The target was a bacterial DUF2200 family protein, with this sequence: MDNTRVYRMTFASVYPHYMAKAEKKGRTKTEVDEIIFWLTGYDAEALQEHINKKTDFEQFFTQAPQINPNVEDIEDPLMQRVRYLDKLIDELAKGKSTKKILRR

The starting nanobody, numbered sequentially along its chain, was: QVQLVETGGGLVQAGGSLRLSCAASGRTFENYAIAWFRQAPGTEREFVALIIFNIIPEYADSVKGRFVISRDNDKNMAYLQMNSLKSEDTAIYYCGAIRLNNVGDIVTPGQVAYWGQGTQVTVSS

Predicted complex (target, then binder):
């Protein structure tokens, strides 16, 4: 089975890096969290709980109330969801408006 | 299939800085973690830095605090900013692409799916 580091990464280990990247470019915690809420359906309390419990990405996405966009026929959905979160934060850091990022 | 080309090497005085670039050709650059390795004459390739996605860097102890790895998936580019260079940083620097599902806890050359040809960095006193 896969021994890869990516599958064992925790949301808590990644979240501070997303925050630092966003803040370096003048974006806010609220904007970072809004992307995560949109992507997963979590609210602030649930997000903090996953941080405190050091939830790995597999459980983080599996337990999510929803996943945006709803793409269900991906061969490696865990890897694709982690990559997509990373992409959305990168768009935020590059100055894209949250309205465009949230594909509403 | 990914092809990688390193640029930005050269001669620099100790204490100086260089920025290496790794240009990728291929449609799925974002499916790979990017690592830098280096090789001095008479040595094996050694790990320098890794970036998973756009945000999770890891560094060899010998370069922590001096080197910064980054990437821009929209441009199919990865970068290594090298500051406070020392003579022991003299080496050929290689960019390597590692499939995201093959990144181990310890990064080794055997994990690399595609290598660049390398770029020489020479640090003089």
């Amino acid at each position: 089975m896969d021994n890869t580091r990516v599958y064992r990464m925790t949301f808590a280990s990644v979240y501070p890096h997303y925050m630092a990247k966003a803040e370096k470019k003048g974006r806010t915690k609220t904007e970072v969290d809004e992307i995560i809420f949109w992507l997963t359906g979590y609210d602030a309390e649930a997000l903090q709980e996953h941080i405190n419990k050091k939830t790995d990405f597999e459980q983080f996405f599996t337990q999510a109330p929803q996943i945006n966009p709803n793409v269900e026929d991906i061969e490696d959905p865990l890897m694709q969801r982690v990559r997509y979160l990373d992409k959305l934060i990168d768009e935020l850091a590059k100055g894209k408006s949250t309205k465009k990022i949230l594909r509403r | 299939q990914v092809q990688l080309v390193e640029t930005g090497g050269g001669l620099v005085q100790a204490g100086g800085s260089l920025r290496l670039s790794c240009a990728a050709s291929g449609r799925t650059f974002e499916n790979y973690a990017i690592a830098w390795f280096r090789q001095a004459p008479g040595t094996e390739r050694e790990f320098v830095a890794l970036i998973i996605f756009n945000i999770i860097p890891e560094y060899a102890d010998s370069v922590k605090g001096r080197f910064v790895i980054s990437r821009d998936n929209d441009k199919n580019m990865a970068y290594l900013q090298m500051n406070s260079l020392k003579s022991e940083d003299t080496a050929i620097y290689y960019c390597g692409a590692i499939r995201l599902n093959n990144v181990g806890d310890i990064v080794t050359p055997g994990q690399v799916a595609y290598w660049g040809q390398g770029t020489q960095v020479t640090v003089s006193s």

Every structure and binding effect described here was computed, not measured.

We began with asparagine 54 to aspartate, isoleucine 56 to serine and glycine 104 to glutamine. In CDR2, Asn54 had hydrogen-bonded to target Asp86 and Ile56 had no steady partner; in CDR3, the Gly104 backbone had bonded to target Arg5. Predicted binding fell below the reference, our best design so far. No reliable pose emerged. Aspartate might have repelled Asp86, though the mutations were not separated.

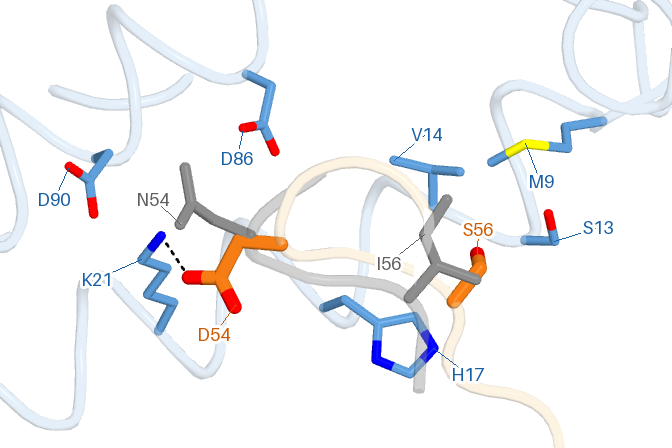
Asparagine 54 to aspartate and isoleucine 56 to serine near target His17, Lys21 and Asp86, with old side chains gray, new ones orange and target residues blue. The close-ups each come from a single predicted structure, whose polar contacts are dashed; the text goes by what most predictions agree on, which may be fewer bonds.

Next came glycine 104 to leucine, at that backbone link to target Arg5. In the model, binding appeared unaffected. Leucine kept the bond and touched target Asn3, while contacts elsewhere were traded, so glycine seemed dispensable.

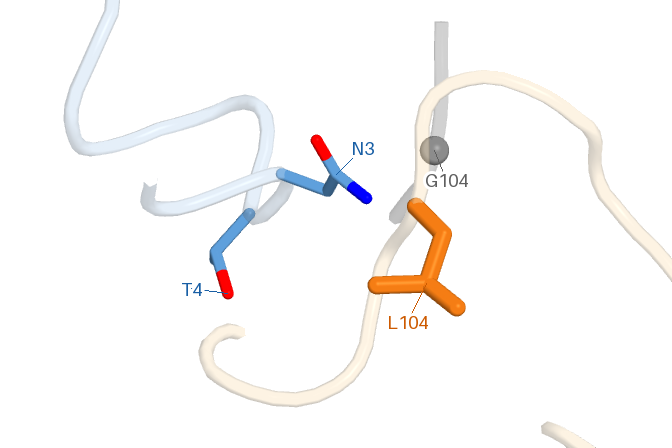
Glycine 104 to leucine beside target Asn3 and Thr4.

We then combined isoleucine 52 to leucine, glutamate 58 to proline and glycine 104 to valine. Ile52 had rested on target Val6, while Glu58 and Gly104 engaged target Arg5. The binder was predicted to bind more loosely, and its placement was uncertain. Losing the Glu58 salt bridge was one possible cause.

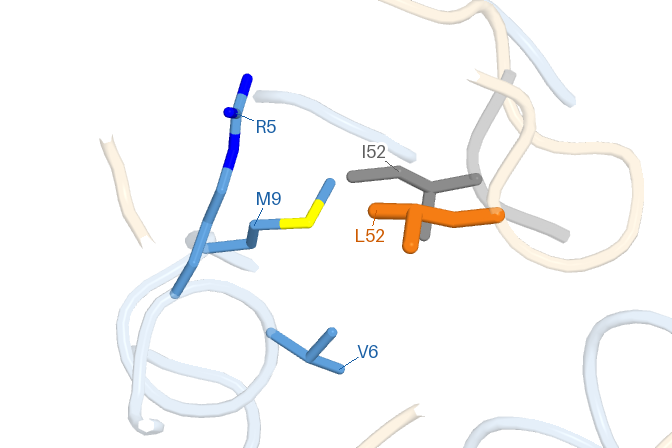
Isoleucine 52 to leucine near target Arg5, Val6 and Met9.

Another variant carried isoleucine 55 to asparagine, asparagine 101 to glutamine and valine 103 to tyrosine. Ile55 had lain against target Val14 and Tyr18, Asn101 had grazed the surface, and the Val103 backbone had bonded to target Thr4 and Arg5. Predicted binding was no different from the reference. Asn55 hydrogen-bonded to target Lys21 and Asp86, and Tyr103 covered target Arg5 and Val6, but these contacts brought no net gain.

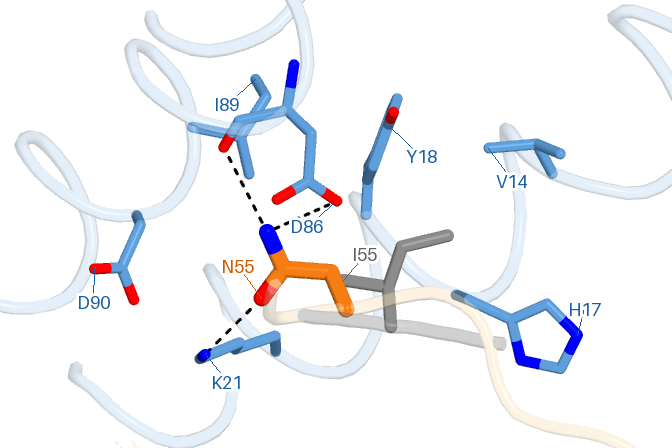
Isoleucine 55 to asparagine among target Tyr18, Lys21 and Asp86.

Phenylalanine 53 to valine came with valine 103 to phenylalanine and glycine 104 to threonine. Phe53, in CDR2, had nestled among target Val6, Val82, Arg83 and Asp86; the other two had bonded to target Arg5. The computed result was a large loss, without a trustworthy pose. Valine may have underfilled the ring's space.

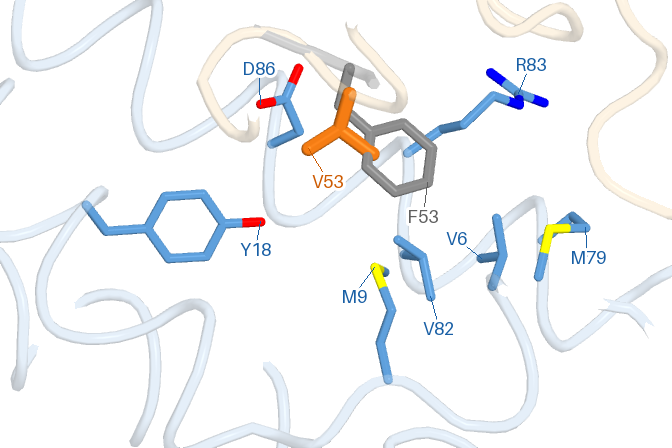
Phenylalanine 53 to valine near target Val6, Val82 and Arg83.

We modeled phenylalanine 53 to tyrosine, isoleucine 55 to valine and asparagine 102 to serine. The first two sat against the target's helices, while Asn102 only brushed target Thr4. The combination appeared to impair predicted binding, and the complex was poorly defined. Perhaps tyrosine's hydroxyl suited the largely nonpolar site badly.

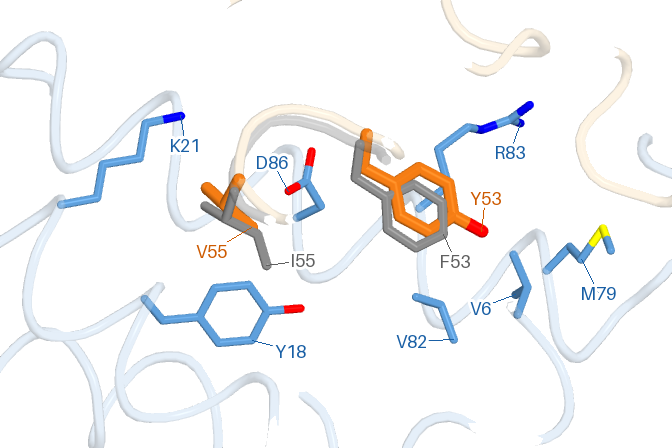
Phenylalanine 53 to tyrosine and isoleucine 55 to valine near target Tyr18, Val82 and Asp86.

After asparagine 102 to glutamate, at that glancing contact with target Thr4, the binder was expected to bind as before. Glutamate found no lasting partner, suggesting a peripheral position.

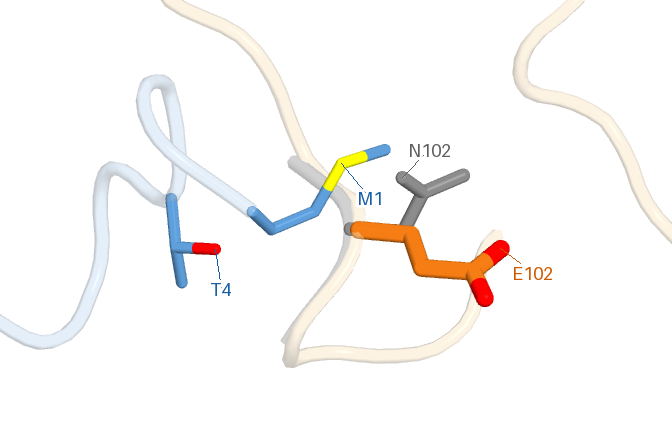
Asparagine 102 to glutamate near target Met1 and Thr4.

Then came asparagine 31 to threonine, glutamate 58 to lysine and valine 103 to threonine. Asn31, in CDR1, had hydrogen-bonded to target Arg83, and the others had held target Arg5. This variant was predicted to be a much weaker binder, with no dependable pose. Lysine facing Arg5 plausibly turned attraction into repulsion, though any of the three could have contributed.

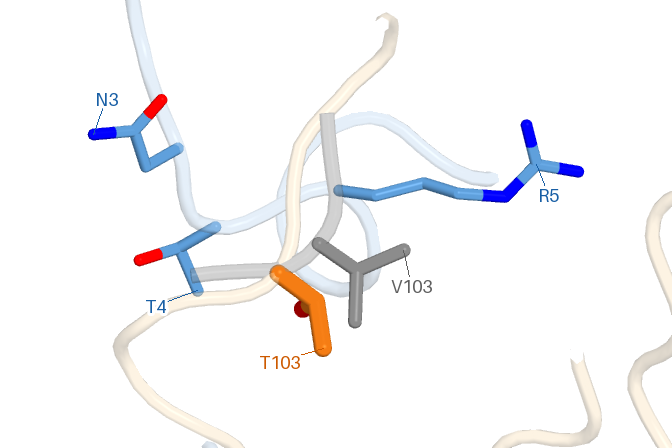
Valine 103 to threonine beside target Asn3, Thr4 and Arg5.

We examined isoleucine 55 to valine alone, at the contact with target Val14 and Tyr18. The prediction was parity with the reference. Valine settled against target His17, Tyr18 and Lys21, so a smaller branched side chain apparently sufficed.

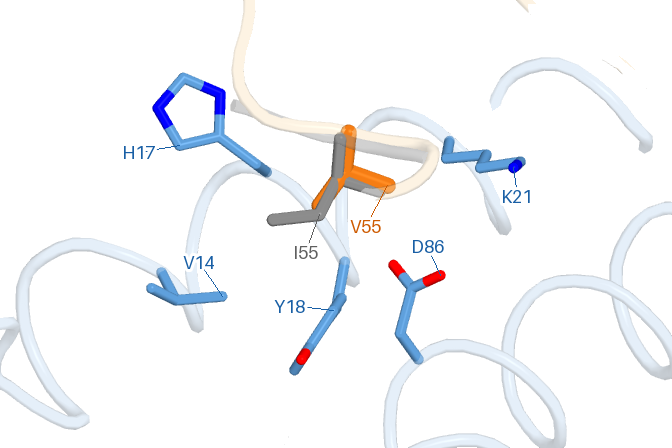
Isoleucine 55 to valine near target His17, Tyr18 and Lys21.

Isoleucine 55 to glycine removed the side chain at that same spot. Modeled binding was impaired, and no clear pose remained. Glycine probably sacrificed packing and loosened the loop.

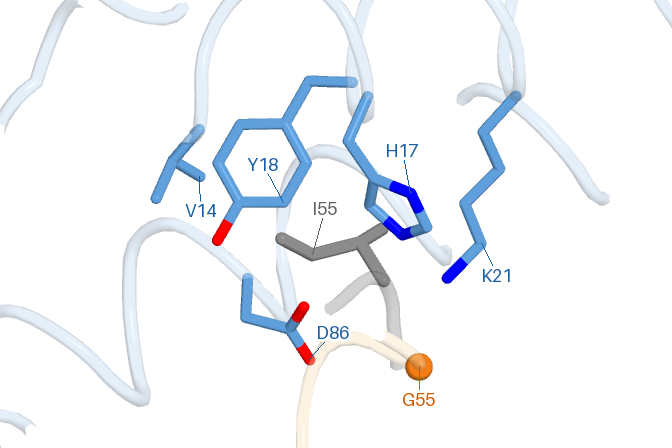
Isoleucine 55 to glycine near target Val14, His17 and Tyr18.

Phenylalanine 53 to histidine and isoleucine 55 to serine altered the contacts around target Val82 and Tyr18, respectively. The binder was predicted to bind less tightly and could not be placed reliably. Both replacements were smaller and more polar, which may have cost hydrophobic contact.

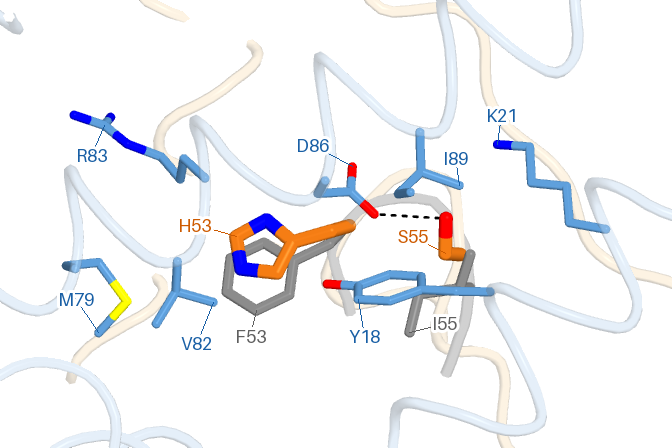
Phenylalanine 53 to histidine and isoleucine 55 to serine near target Tyr18, Val82 and Asp86.

Phenylalanine 53 to glutamate replaced only the ring among target Val6, Val82, Arg83 and Asp86. This variant was computed to bind far more weakly than the reference. Its pose was unresolved, but burying a charge beside valines and Asp86 was presumably costly.

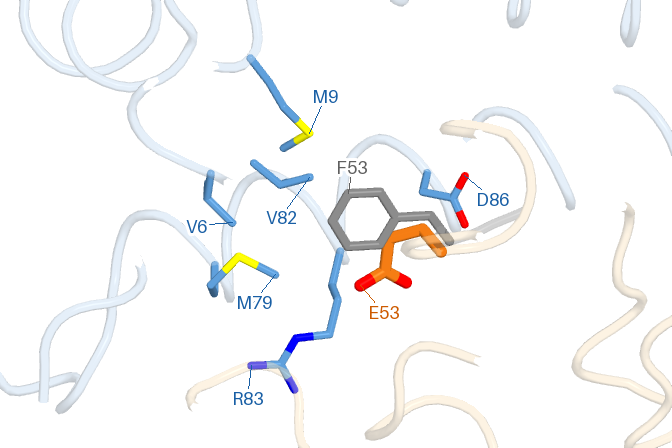
Phenylalanine 53 to glutamate among target Val6, Val82, Arg83 and Asp86.

We paired asparagine 31 to aspartate with asparagine 54 to serine; the asparagines had hydrogen-bonded to target Arg83 and Asp86, respectively. The result was a predicted gain, and this variant became the reference. Asp31 formed a salt bridge with Arg83, while Ser54 kept bonding to Asp86 and added target Lys21. Phe53 also reached target Met79. Either the charge pairing or the compact hydroxyl could have been responsible.

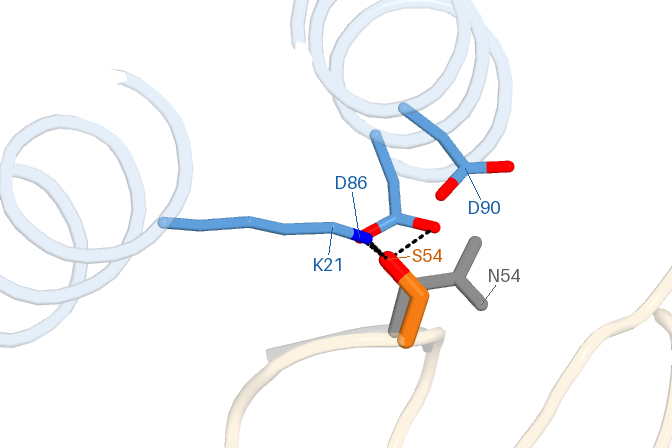
Asparagine 54 to serine near target Lys21, Asp86 and Asp90.

On that background we modeled isoleucine 55 to threonine, where isoleucine now touched target His17, Tyr18 and Lys21. It appeared to enhance predicted binding greatly and was carried forward. Threonine stayed against Tyr18 and hydrogen-bonded to target Asp86 through both side chain and backbone. Valine had offered the shape, and asparagine the polar bonds, without a gain in earlier variants; threonine probably benefited from combining them, perhaps helped by neighboring Ser54.

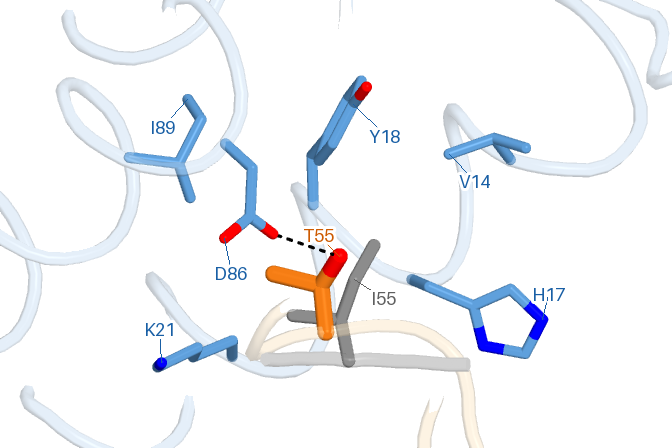
Isoleucine 55 to threonine among target Tyr18, Lys21 and Asp86.

Next were aspartate 31 to tyrosine, phenylalanine 53 to tryptophan and valine 103 to tryptophan. The old residues had engaged target Arg83, the patch around target Val82, and target Arg5, respectively. The binder was expected to bind far more loosely, with no convincing pose. Crowding or the lost salt bridge could have explained it.

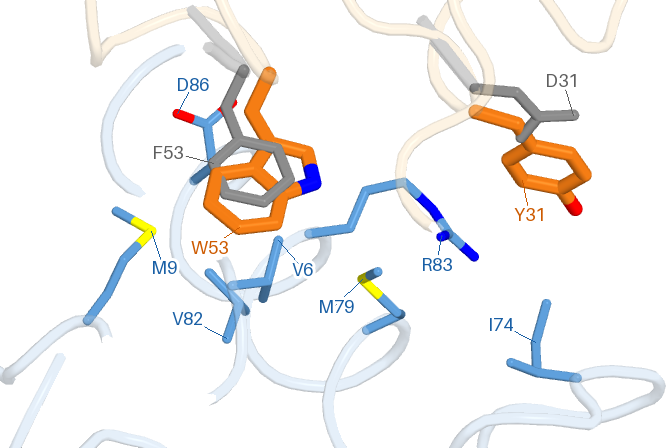
Phenylalanine 53 to tryptophan and aspartate 31 to tyrosine near target Met79, Val82 and Arg83.

Aspartate 105 to tyrosine changed a CDR3 residue with a salt bridge to target Arg8 and a backbone bond to target Arg5. Predicted binding matched the reference. Tyrosine kept the backbone bond and lay against both arginines, perhaps offsetting the lost charge pair.

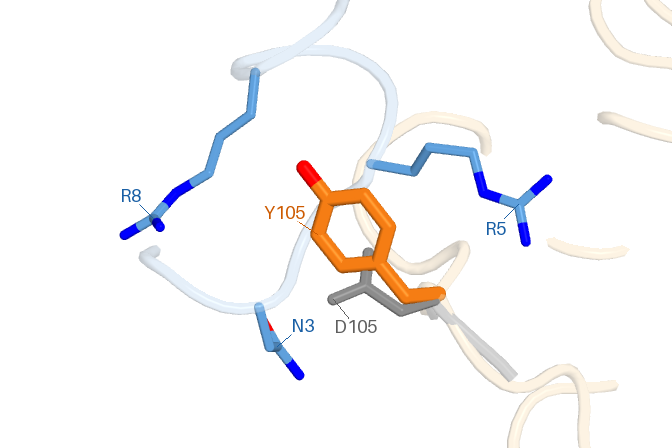
Aspartate 105 to tyrosine beside target Arg5 and Arg8.

We combined glutamate 58 to aspartate, asparagine 102 to glutamate and aspartate 105 to phenylalanine. Glu58 and Asp105 had paired with target Arg5 and Arg8, respectively, while Asn102 had no stable contact. The computed result was a gain, and all three were kept. Asp58 retained the salt bridge and also packed against Arg5, Phe105 lay against both arginines, and Glu102 skimmed target Thr4. Closer packing around Arg5 may have helped, but no single mutation could be credited.

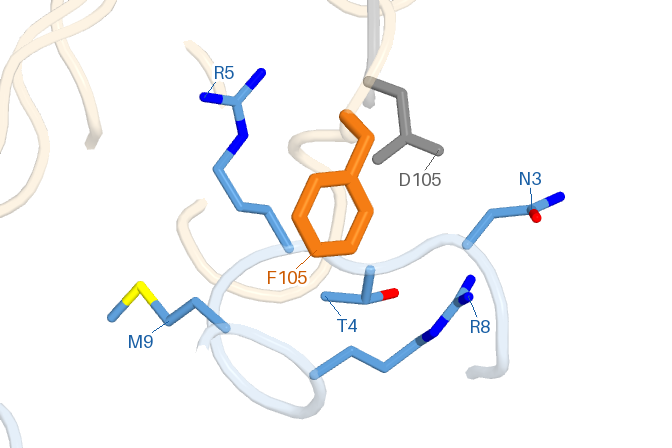
Aspartate 105 to phenylalanine beside target Arg5 and Arg8.

We then modeled phenylalanine 53 to valine alone, where the ring touched target Val6, Met79, Val82, Arg83 and Asp86. It appeared to impair computed binding severely. Valine reached only Asp86, the pose shifted, and binder Glu30 and Ser54 lost backbone bonds to the target. The ring had evidently helped seat the whole interface.

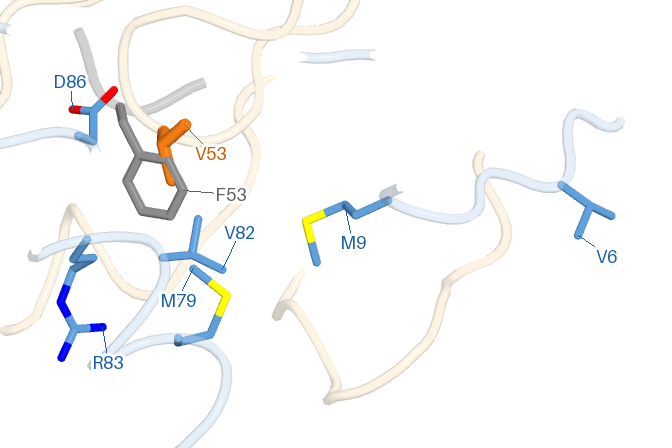
Phenylalanine 53 to valine among target Val6, Met79, Val82, Arg83 and Asp86.

The best design, predicted to bind far better than the start, carried Asp31, Ser54, Thr55, Asp58, Glu102 and Phe105: QVQLVETGGGLVQAGGSLRLSCAASGRTFEDYAIAWFRQAPGTEREFVALIIFSTIPDYADSVKGRFVISRDNDKNMAYLQMNSLKSEDTAIYYCGAIRLNEVGFIVTPGQVAYWGQGTQVTVSS

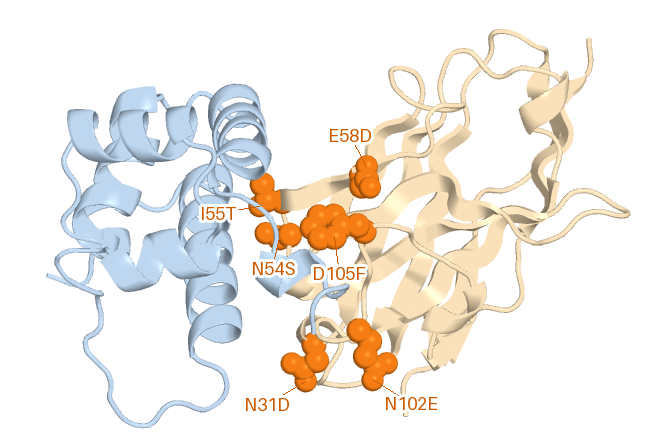
The final complex, with the target pale blue, the binder pale orange and side chains that differ from the start as orange spheres.

So what did the predictions favor against this target? At the center was binder Phe53, filling the patch around target Val6, Met79 and Val82; every variant replacing it fared worse. Beside it, they favored small hydroxyl side chains, Ser54 and especially Thr55, bonding to target Lys21 and Asp86 while threonine also covered Tyr18. The best design placed acids at binder positions 31 and 58, facing target Arg83 and Arg5. Its CDR3 held Arg5 through the backbone of residues 103 to 105, with an aromatic ring at 105 against Arg5 and Arg8, whereas position 102 seemed to matter little. The predictions argued against shrinking or charging binder position 53 and against glycine at 55. Less certainly, since these came with other mutations, they discouraged aspartate at 54 and lysine or proline at 58.